# Mutating a minibinder against a putative phosphatase/kinase

The surface covered by this binder lay mostly at the C-terminal end of a putative phosphatase/kinase: the last helix, the tail after it, and a neighboring helix and loops. It mixed charged side chains with aliphatic and aromatic ones. All the structures and binding effects described here were computed, and none was measured.

Target sequence: MTASTKFVPSRSTVGFWSQIGVPPRGRKLHEAIEAGFDYATYQKLANVTGIEKKELARITNIKSATLSRRAKDGKFSSEESDRLYRYAEVYNASLRLFEDDELKAFQWMHNPVKALGYVAPSDMLKTSAETEEVLSVIGRLEHGVFN

Starting binder, 64 residues: SNLTRVEQRELQAKYLPLIEESIKKGFDEEEFKKVLAKNAPEEEREALLKIFLHYRDYVRKQNQ

Folding the sequences together gives this model.
Amino acid sequence: MTASTKFVPSRSTVGFWSQIGVPPRGRKLHEAIEAGFDYATYQKLANVTGIEKKELARITNIKSATLSRRAKDGKFSSEESDRLYRYAEVYNASLRLFEDDELKAFQWMHNPVKALGYVAPSDMLKTSAETEEVLSVIGRLEHGVFN
Amino acid sequence: SNLTRVEQRELQAKYLPLIEESIKKGFDEEEFKKVLAKNAPEEEREALLKIFLHYRDYVRKQNQ
Repeated sequence: MTASTKFVPSRSTVGFWSQIGVPPRGRKLHEAIEAGFDYATYQKLANVTGIEKKELARITNIKSATLSRRAKDGKFSSEESDRLYRYAEVYNASLRLFEDDELKAFQWMHNPVKALGYVAPSDMLKTSAETEEVLSVIGRLEHGVFN
Repeated sequence: SNLTRVEQRELQAKYLPLIEESIKKGFDEEEFKKVLAKNAPEEEREALLKIFLHYRDYVRKQNQ
């Protein structure tokens, strides 16, 4: 770490997935989703992304009563964990798109996007098909940049 | 214009449907300039043209 160049050094040395305690893609991820994420993963996801916990529950379709039960030493269901993973995946892809500008990534993700029919990316997590559409748009946007 | 990569991505995101429709129609540079004259403020047009040409080249390579 240089003395003067990084102003948020912990983020440059710890990857997003590690910060939220979710395994990288592969067999371990599939096993973790199937077993269900614990409540600590939910807390870390909200903290790292800056989303309010109530809003995260809303966009991942986790009802208030369910969230309360999970907070009391429970694990999320595999379906709930998959939706939480989809939010994390879209957020991480948005960070890549905006070159780790957390504010711009968050703003893009939570505001209507014309290319998505004026729906916010965060509102497209109900099905894997919607989430893939968001990831497709992000991928296409990465290929228009000129020098 | 001296847009950063992030600024270019924001601009591309705003106009992505217009750019992709123009590529689908097979528009050349002059045809897209006409599209920009009708659809984008003057200060954005130079950057959008460069984005269109760069993205069109990418799309053409993917179709080979």

In the starting model, binder helix 1 ran across target residues L97, F98, E99 and K104, past L141, and on to K114, A115 and R140. Binder helix 3 lay against the target's H143 to F146 stretch. Each variant added one mutation to the current lead, meaning the best design so far, and was compared with it.

## 1. I to S at position 51

Introduced into the starting binder, I to S at position 51 was a setback for predicted binding. I51, on helix 3, had rested against the target's F146, and the serine variant could not be placed on the target with confidence. A small polar side chain probably left that ring without enough hydrophobic cover. I51 stayed.

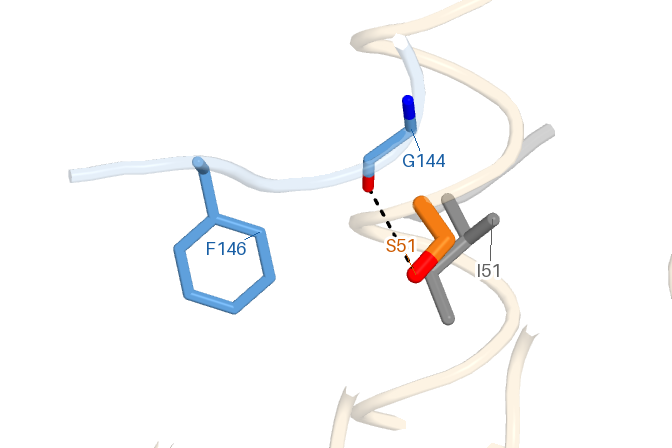
I to S at position 51, with the old side chain in gray, the new one in orange, and target residues G144 and F146 in blue. Dashes in these pictures mark polar contacts in a single prediction; only those that persist from model to model count as bonds in the text.

## 2. Q to M at position 12

Applied to the current lead, Q to M at position 12 favored binding in the model. Q12, on helix 1, had touched the target's L141 and hydrogen-bonded to the backbone of G144. Methionine gave up that bond but packed against both residues, suggesting that a flexible, nonpolar chain suited this spot better than an amide. Elsewhere, binder R9 gained contact with target E142, while binder A47 lost its packing with F146. The M12 variant became the current lead.

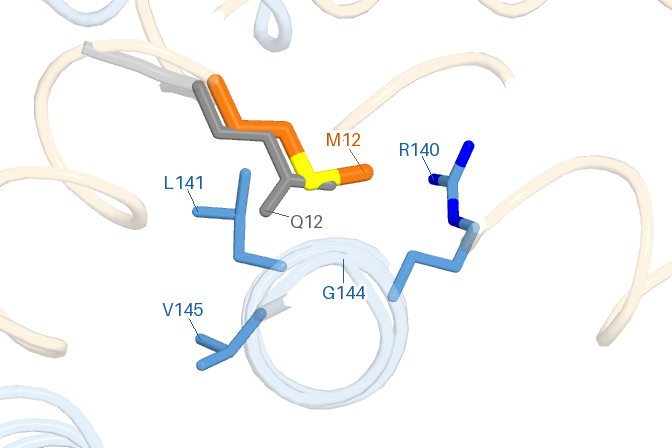
Q to M at position 12, beside target residues R140, L141, G144 and V145.

## 3. K to R at position 50

K to R at position 50 left the binder's predicted affinity about where it was. Both side chains reached from helix 3 to lie against the target's F146. Each has a long hydrocarbon stem and a positive tip, so they presumably offered the ring much the same surface. The current lead kept K50.

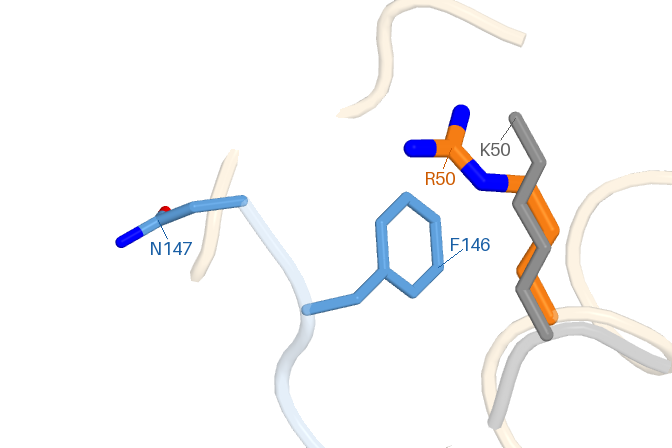
K to R at position 50, with target residues F146 and N147.

## 4. R to E at position 9

When R to E at position 9 was tried, modelled binding dropped sharply. R9, on helix 1, had hydrogen-bonded to the backbone of target L97 and packed against L97, E142 and V145. With glutamate, no reliable binding arrangement emerged. The likely reason was that the mutation removed a hydrogen-bond donor and put a negative charge near the target's acidic E99 and E142. It was discarded.

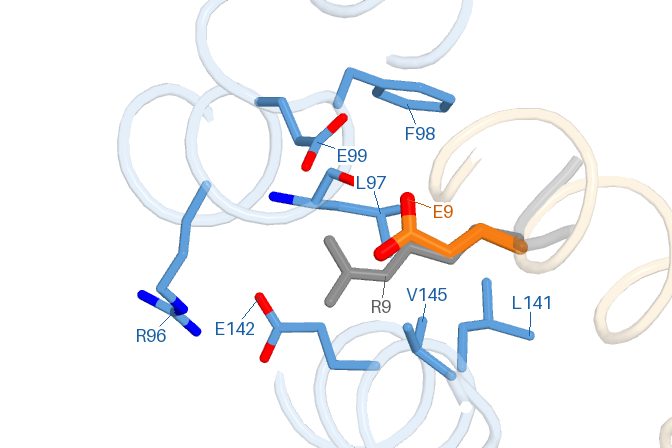
R to E at position 9, among target residues including L97, E99, E142 and V145.

## 5. R to K at position 9

The next mutation was R to K at position 9, and the predicted outcome was an improvement. Lysine preserved the hydrogen bond to the target's L97 backbone and the packing with L97 and V145. It also formed a salt bridge with E99, which arginine had made in the starting design but not in the current lead. That pairing may have outweighed the loss of packing against E142, and between binder Q8 and target V145. K9 was carried forward with M12.

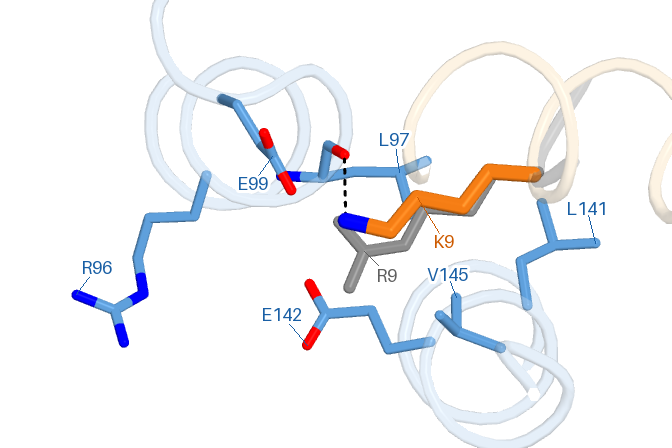
R to K at position 9, with nearby target residues including L97, E99, E142 and V145.

## 6. K to R at position 50, alongside K9

Introduced into the binder that now carried K9, K to R at position 50 was neutral for computed binding. Arginine again leaned on the target's F146 as lysine did, so the mutation on helix 1 had not exposed any preference here. K50 remained.

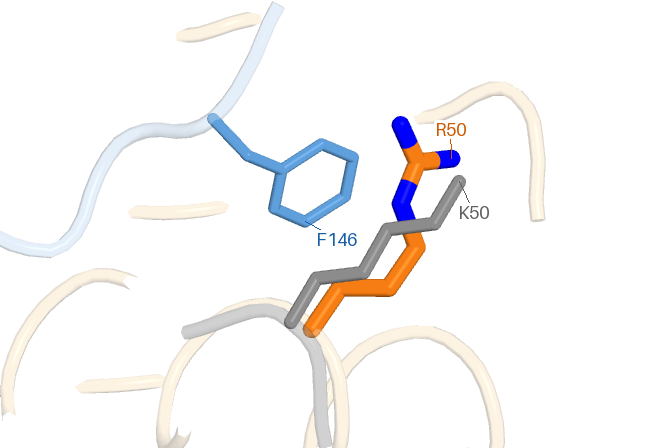
K to R at position 50, next to target residue F146.

## 7. Q to Y at position 8

Applied to the current lead, Q to Y at position 8 was predicted to disfavor binding. Q8, on helix 1, had both packed against the target's F146 and hydrogen-bonded to its backbone. Tyrosine did neither and settled against V145. Packing also disappeared between binder I51 and F146, and between binder E20 and target R140, so the bulky ring may have disturbed the wider fit. Q8 was retained.

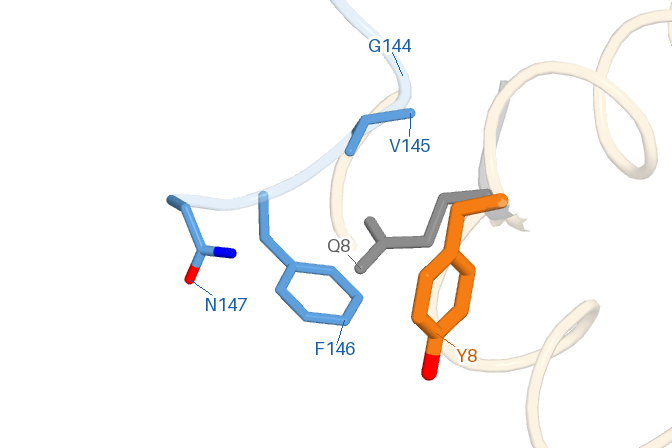
Q to Y at position 8, along target residues G144 to N147.

## 8. Q to L at position 8

Q to L at position 8 made the binder weaker in the prediction. Leucine contacted both V145 and F146 on the target, but its side chain could not form glutamine's hydrogen bond. Both replacements at this position lost that bond and fared worse, which suggested that holding the tail's backbone mattered more than adding hydrophobic surface. The current lead was unchanged.

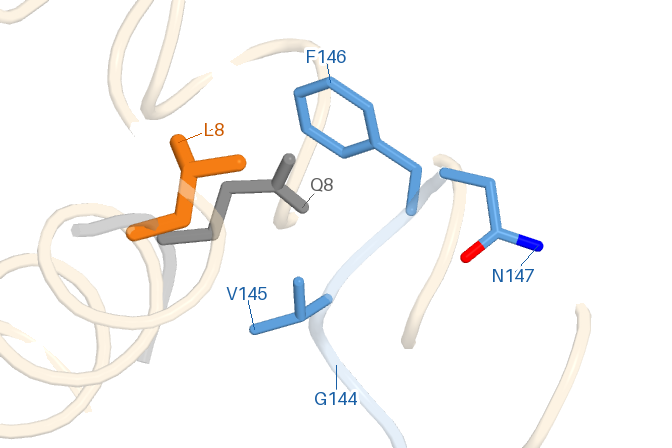
Q to L at position 8, with target residues G144, V145, F146 and N147.

## 9. E to D at position 21

With E to D at position 21, binding held steady according to the model. This helix 1 position had no consistent contact with the target before or after. Shortening the side chain while keeping its charge apparently changed little at the interface, and E21 stayed.

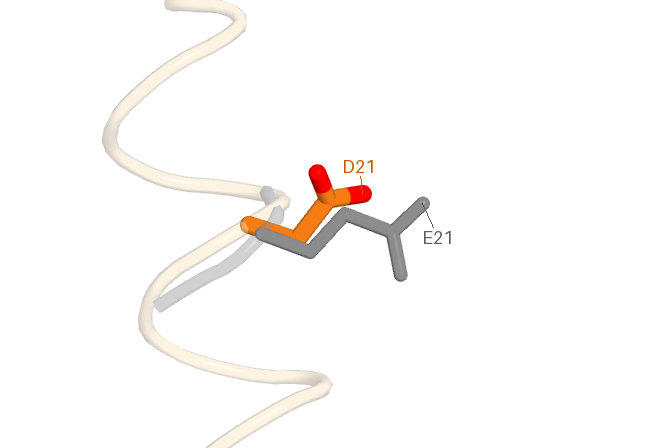
E to D at position 21, with no target residue close enough to be drawn.

## 10. L to Y at position 16

This variant carried L to Y at position 16, and the result was a decline in predicted binding. In the current lead, L16 on helix 1 rested on the target's A115. Tyrosine also reached V137, R140 and L141 and hydrogen-bonded to R140, while binder K9 picked up packing with target E142. The only loss was the packing of binder E20 against R140. Tyrosine may have crowded that charged pair, but the contacts alone did not explain the decline. L16 was kept.

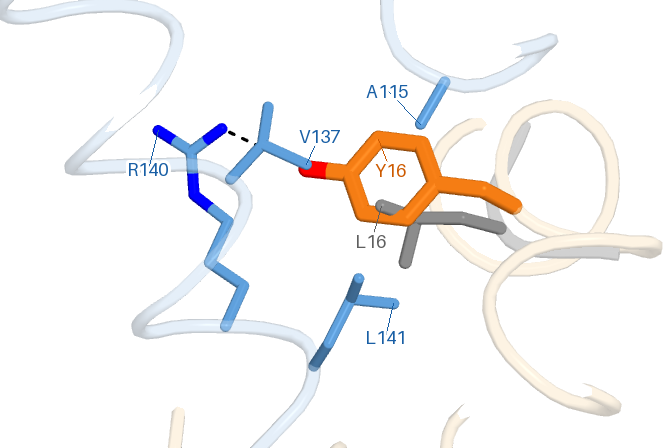
L to Y at position 16, with target residues A115, V137, R140 and L141.

## 11. E to W at position 20

Introduced into the current lead, E to W at position 20 was a major setback for modelled binding. E20, on helix 1, had lain against the target's R140 and formed a salt bridge with it. The tryptophan variant yielded no trustworthy complex. Losing the negative charge, adding a large ring, or both could have been responsible. E20 stayed.

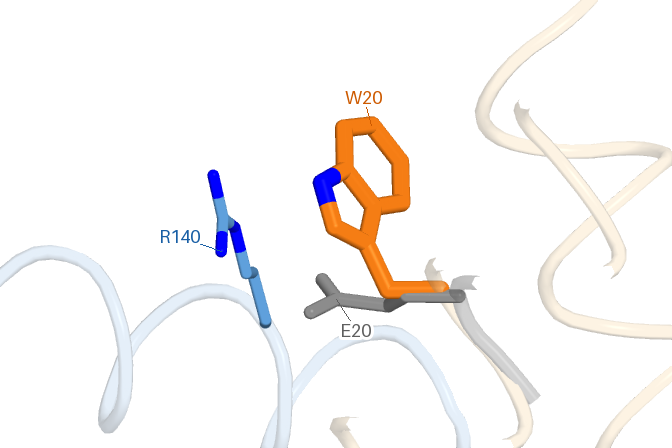
E to W at position 20, beside target residue R140.

## 12. A to Y at position 47

Applied to helix 3, A to Y at position 47 disfavored predicted binding. Alanine only grazed the target's F146 in the current lead, and tyrosine did no more despite its size. The contacts gave no clear reason for the decline, and the mutation was dropped.

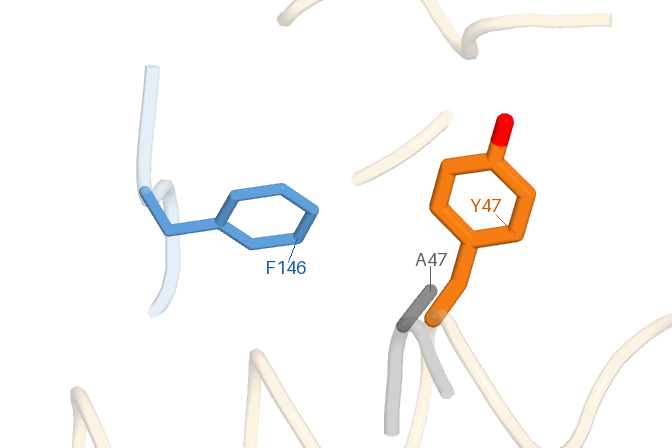
A to Y at position 47, with target residue F146.

## 13. K to Q at position 14

K to Q at position 14 made the binder neither stronger nor weaker in the model. Both residues, on helix 1, had only marginal contact with the target's K114. Removing a positive charge near another lysine could in principle ease repulsion, but these two were probably too far apart for it to matter. K14 remained.

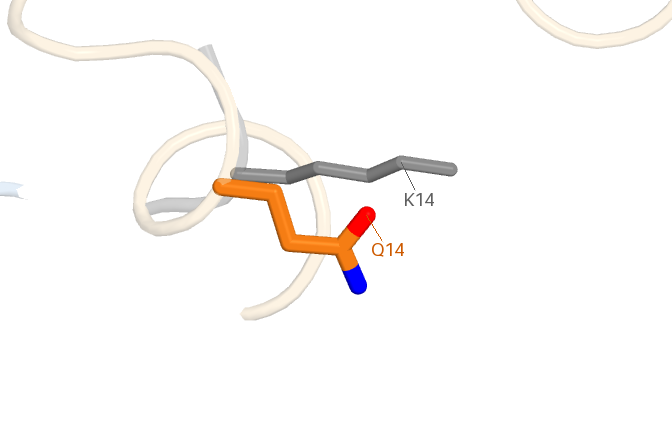
K to Q at position 14, with no target residue near enough to appear.

## 14. P to V at position 17

When P to V at position 17 was tried, computed binding stayed about level. Valine covered the target's K114 and A115 as proline had, so either compact nonpolar residue seemed adequate at this point on helix 1. Binder E20 lost its packing against target R140 at no evident cost, a caution against blaming that loss alone in variants 7 and 10. The current lead kept P17.

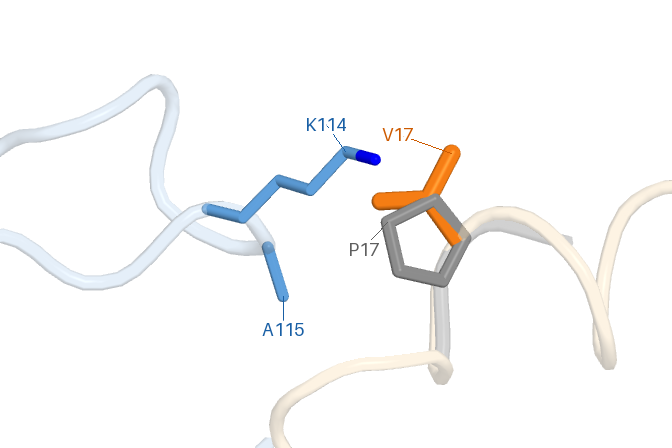
P to V at position 17, against target residues K114 and A115.

## 15. M to R at position 12

The binder then received M to R at position 12, and the predicted outcome was a steep decline. Methionine had nestled against the target's L141 and G144, whereas the arginine variant had no dependable placement. Since polar but neutral glutamine had been tolerated here, the likely problem was forcing a large charged group against a nonpolar patch close to the target's positive R140. M12 stayed.

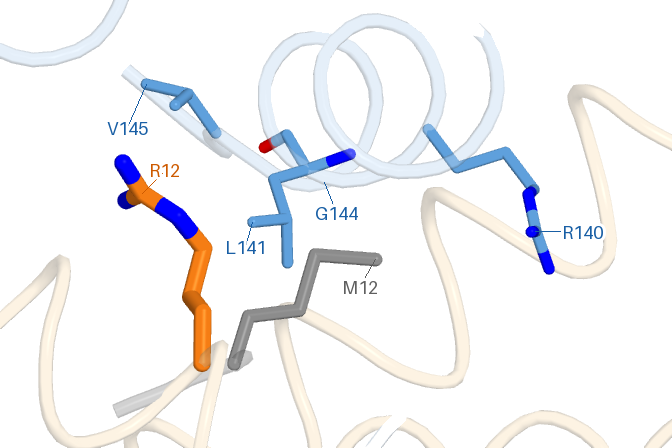
M to R at position 12, with the variant laid onto the earlier design's pose beside target residues R140, L141, G144 and V145.

## 16. Y to T at position 58

Introduced into helix 3, Y to T at position 58 set predicted binding back. Tyrosine had packed against the target's H143. Threonine still touched that residue and added a hydrogen bond to its backbone, while binder R5 lost its packing with target E99. The new bond apparently did not make up for the broad surface of an aromatic ring. Y58 was retained.

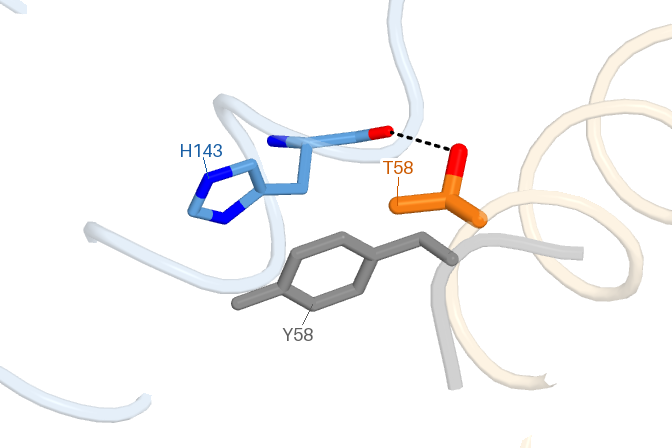
Y to T at position 58, next to target residue H143.

## 17. A to S at position 13

Applied to the current lead, A to S at position 13 favored computed binding. Serine kept alanine's contact from helix 1 to the target's L141 and added a hydrogen bond to W108. Its hydroxyl was probably small enough to fit the existing space while giving the tryptophan's ring NH a partner. S13 joined K9 and M12 in the current lead.

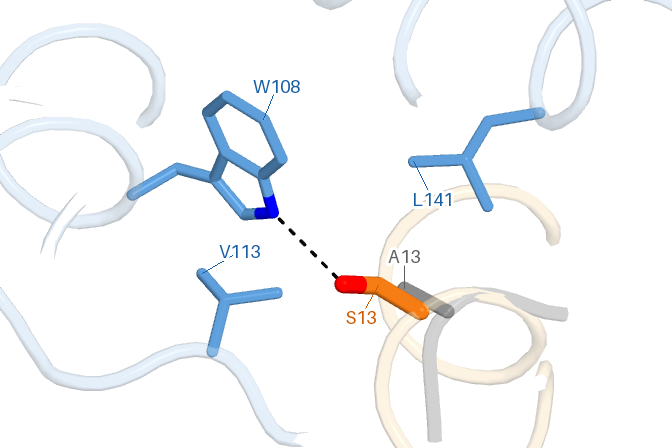
A to S at position 13, with target residues W108, V113 and L141.

## 18. Y to R at position 58

Y to R at position 58 made the binder much weaker in the prediction. Arginine still contacted the target's H143, and binder Y55 gained packing with G144. Binder R5 gained a hydrogen bond to target N147 but lost its packing with E99, and binder K9 lost a salt bridge that the current lead made with target E142. These distant changes hinted at a shifted fit. Together with the threonine result, they suggested that tyrosine's ring helped seat helix 3. The mutation was discarded.

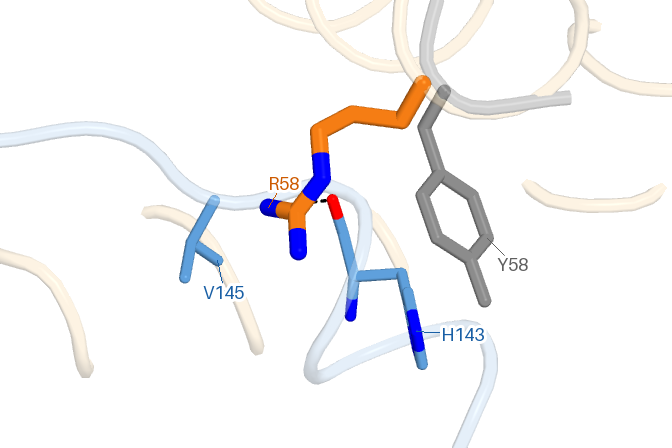
Y to R at position 58, with target residues H143 and V145.

## The best design and what this target wants

The best design combined R to K at position 9, Q to M at position 12 and A to S at position 13. Its predicted binding was far better than the starting binder's, and its interface was modelled with confidence.

Final binder sequence: SNLTRVEQKELMSKYLPLIEESIKKGFDEEEFKKVLAKNAPEEEREALLKIFLHYRDYVRKQNQ

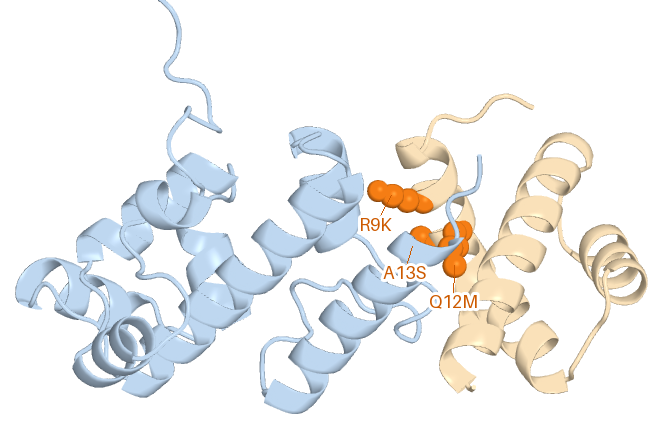
The whole final complex, with the target in pale blue, the binder in pale orange, and the side chains that differ from the start as orange spheres.

On binder helix 1, the predictions favored complementary charges: lysine at position 9 for the target's E99, E142 and L97 backbone, and glutamate at 20 for R140. They also favored nonpolar methionine at 12 against L141, a small hydroxyl at 13 for W108, and glutamine at 8 for the F146 backbone. Binder R5, V6 and E10 covered the target's F98, E99 and K104 patch, though their importance was never tested.

On helix 3, the predictions favored hydrophobic isoleucine at 51 against the target's F146 and aromatic tyrosine at 58 against H143. Position 50 tolerated the mutation tried there, as did 14, 17 and 21 on helix 1.

The mutations to avoid most, according to the predictions, were glutamate at 9, arginine at 12 or 58, and tryptophan at 20. Tyrosine at 8, 16 or 47, leucine at 8, and small polar residues at 51 or 58 were also disfavored. Extra bulk and extra contacts did not reliably help, and the predicted gains came from side chains of similar size that appeared to match the local chemistry better.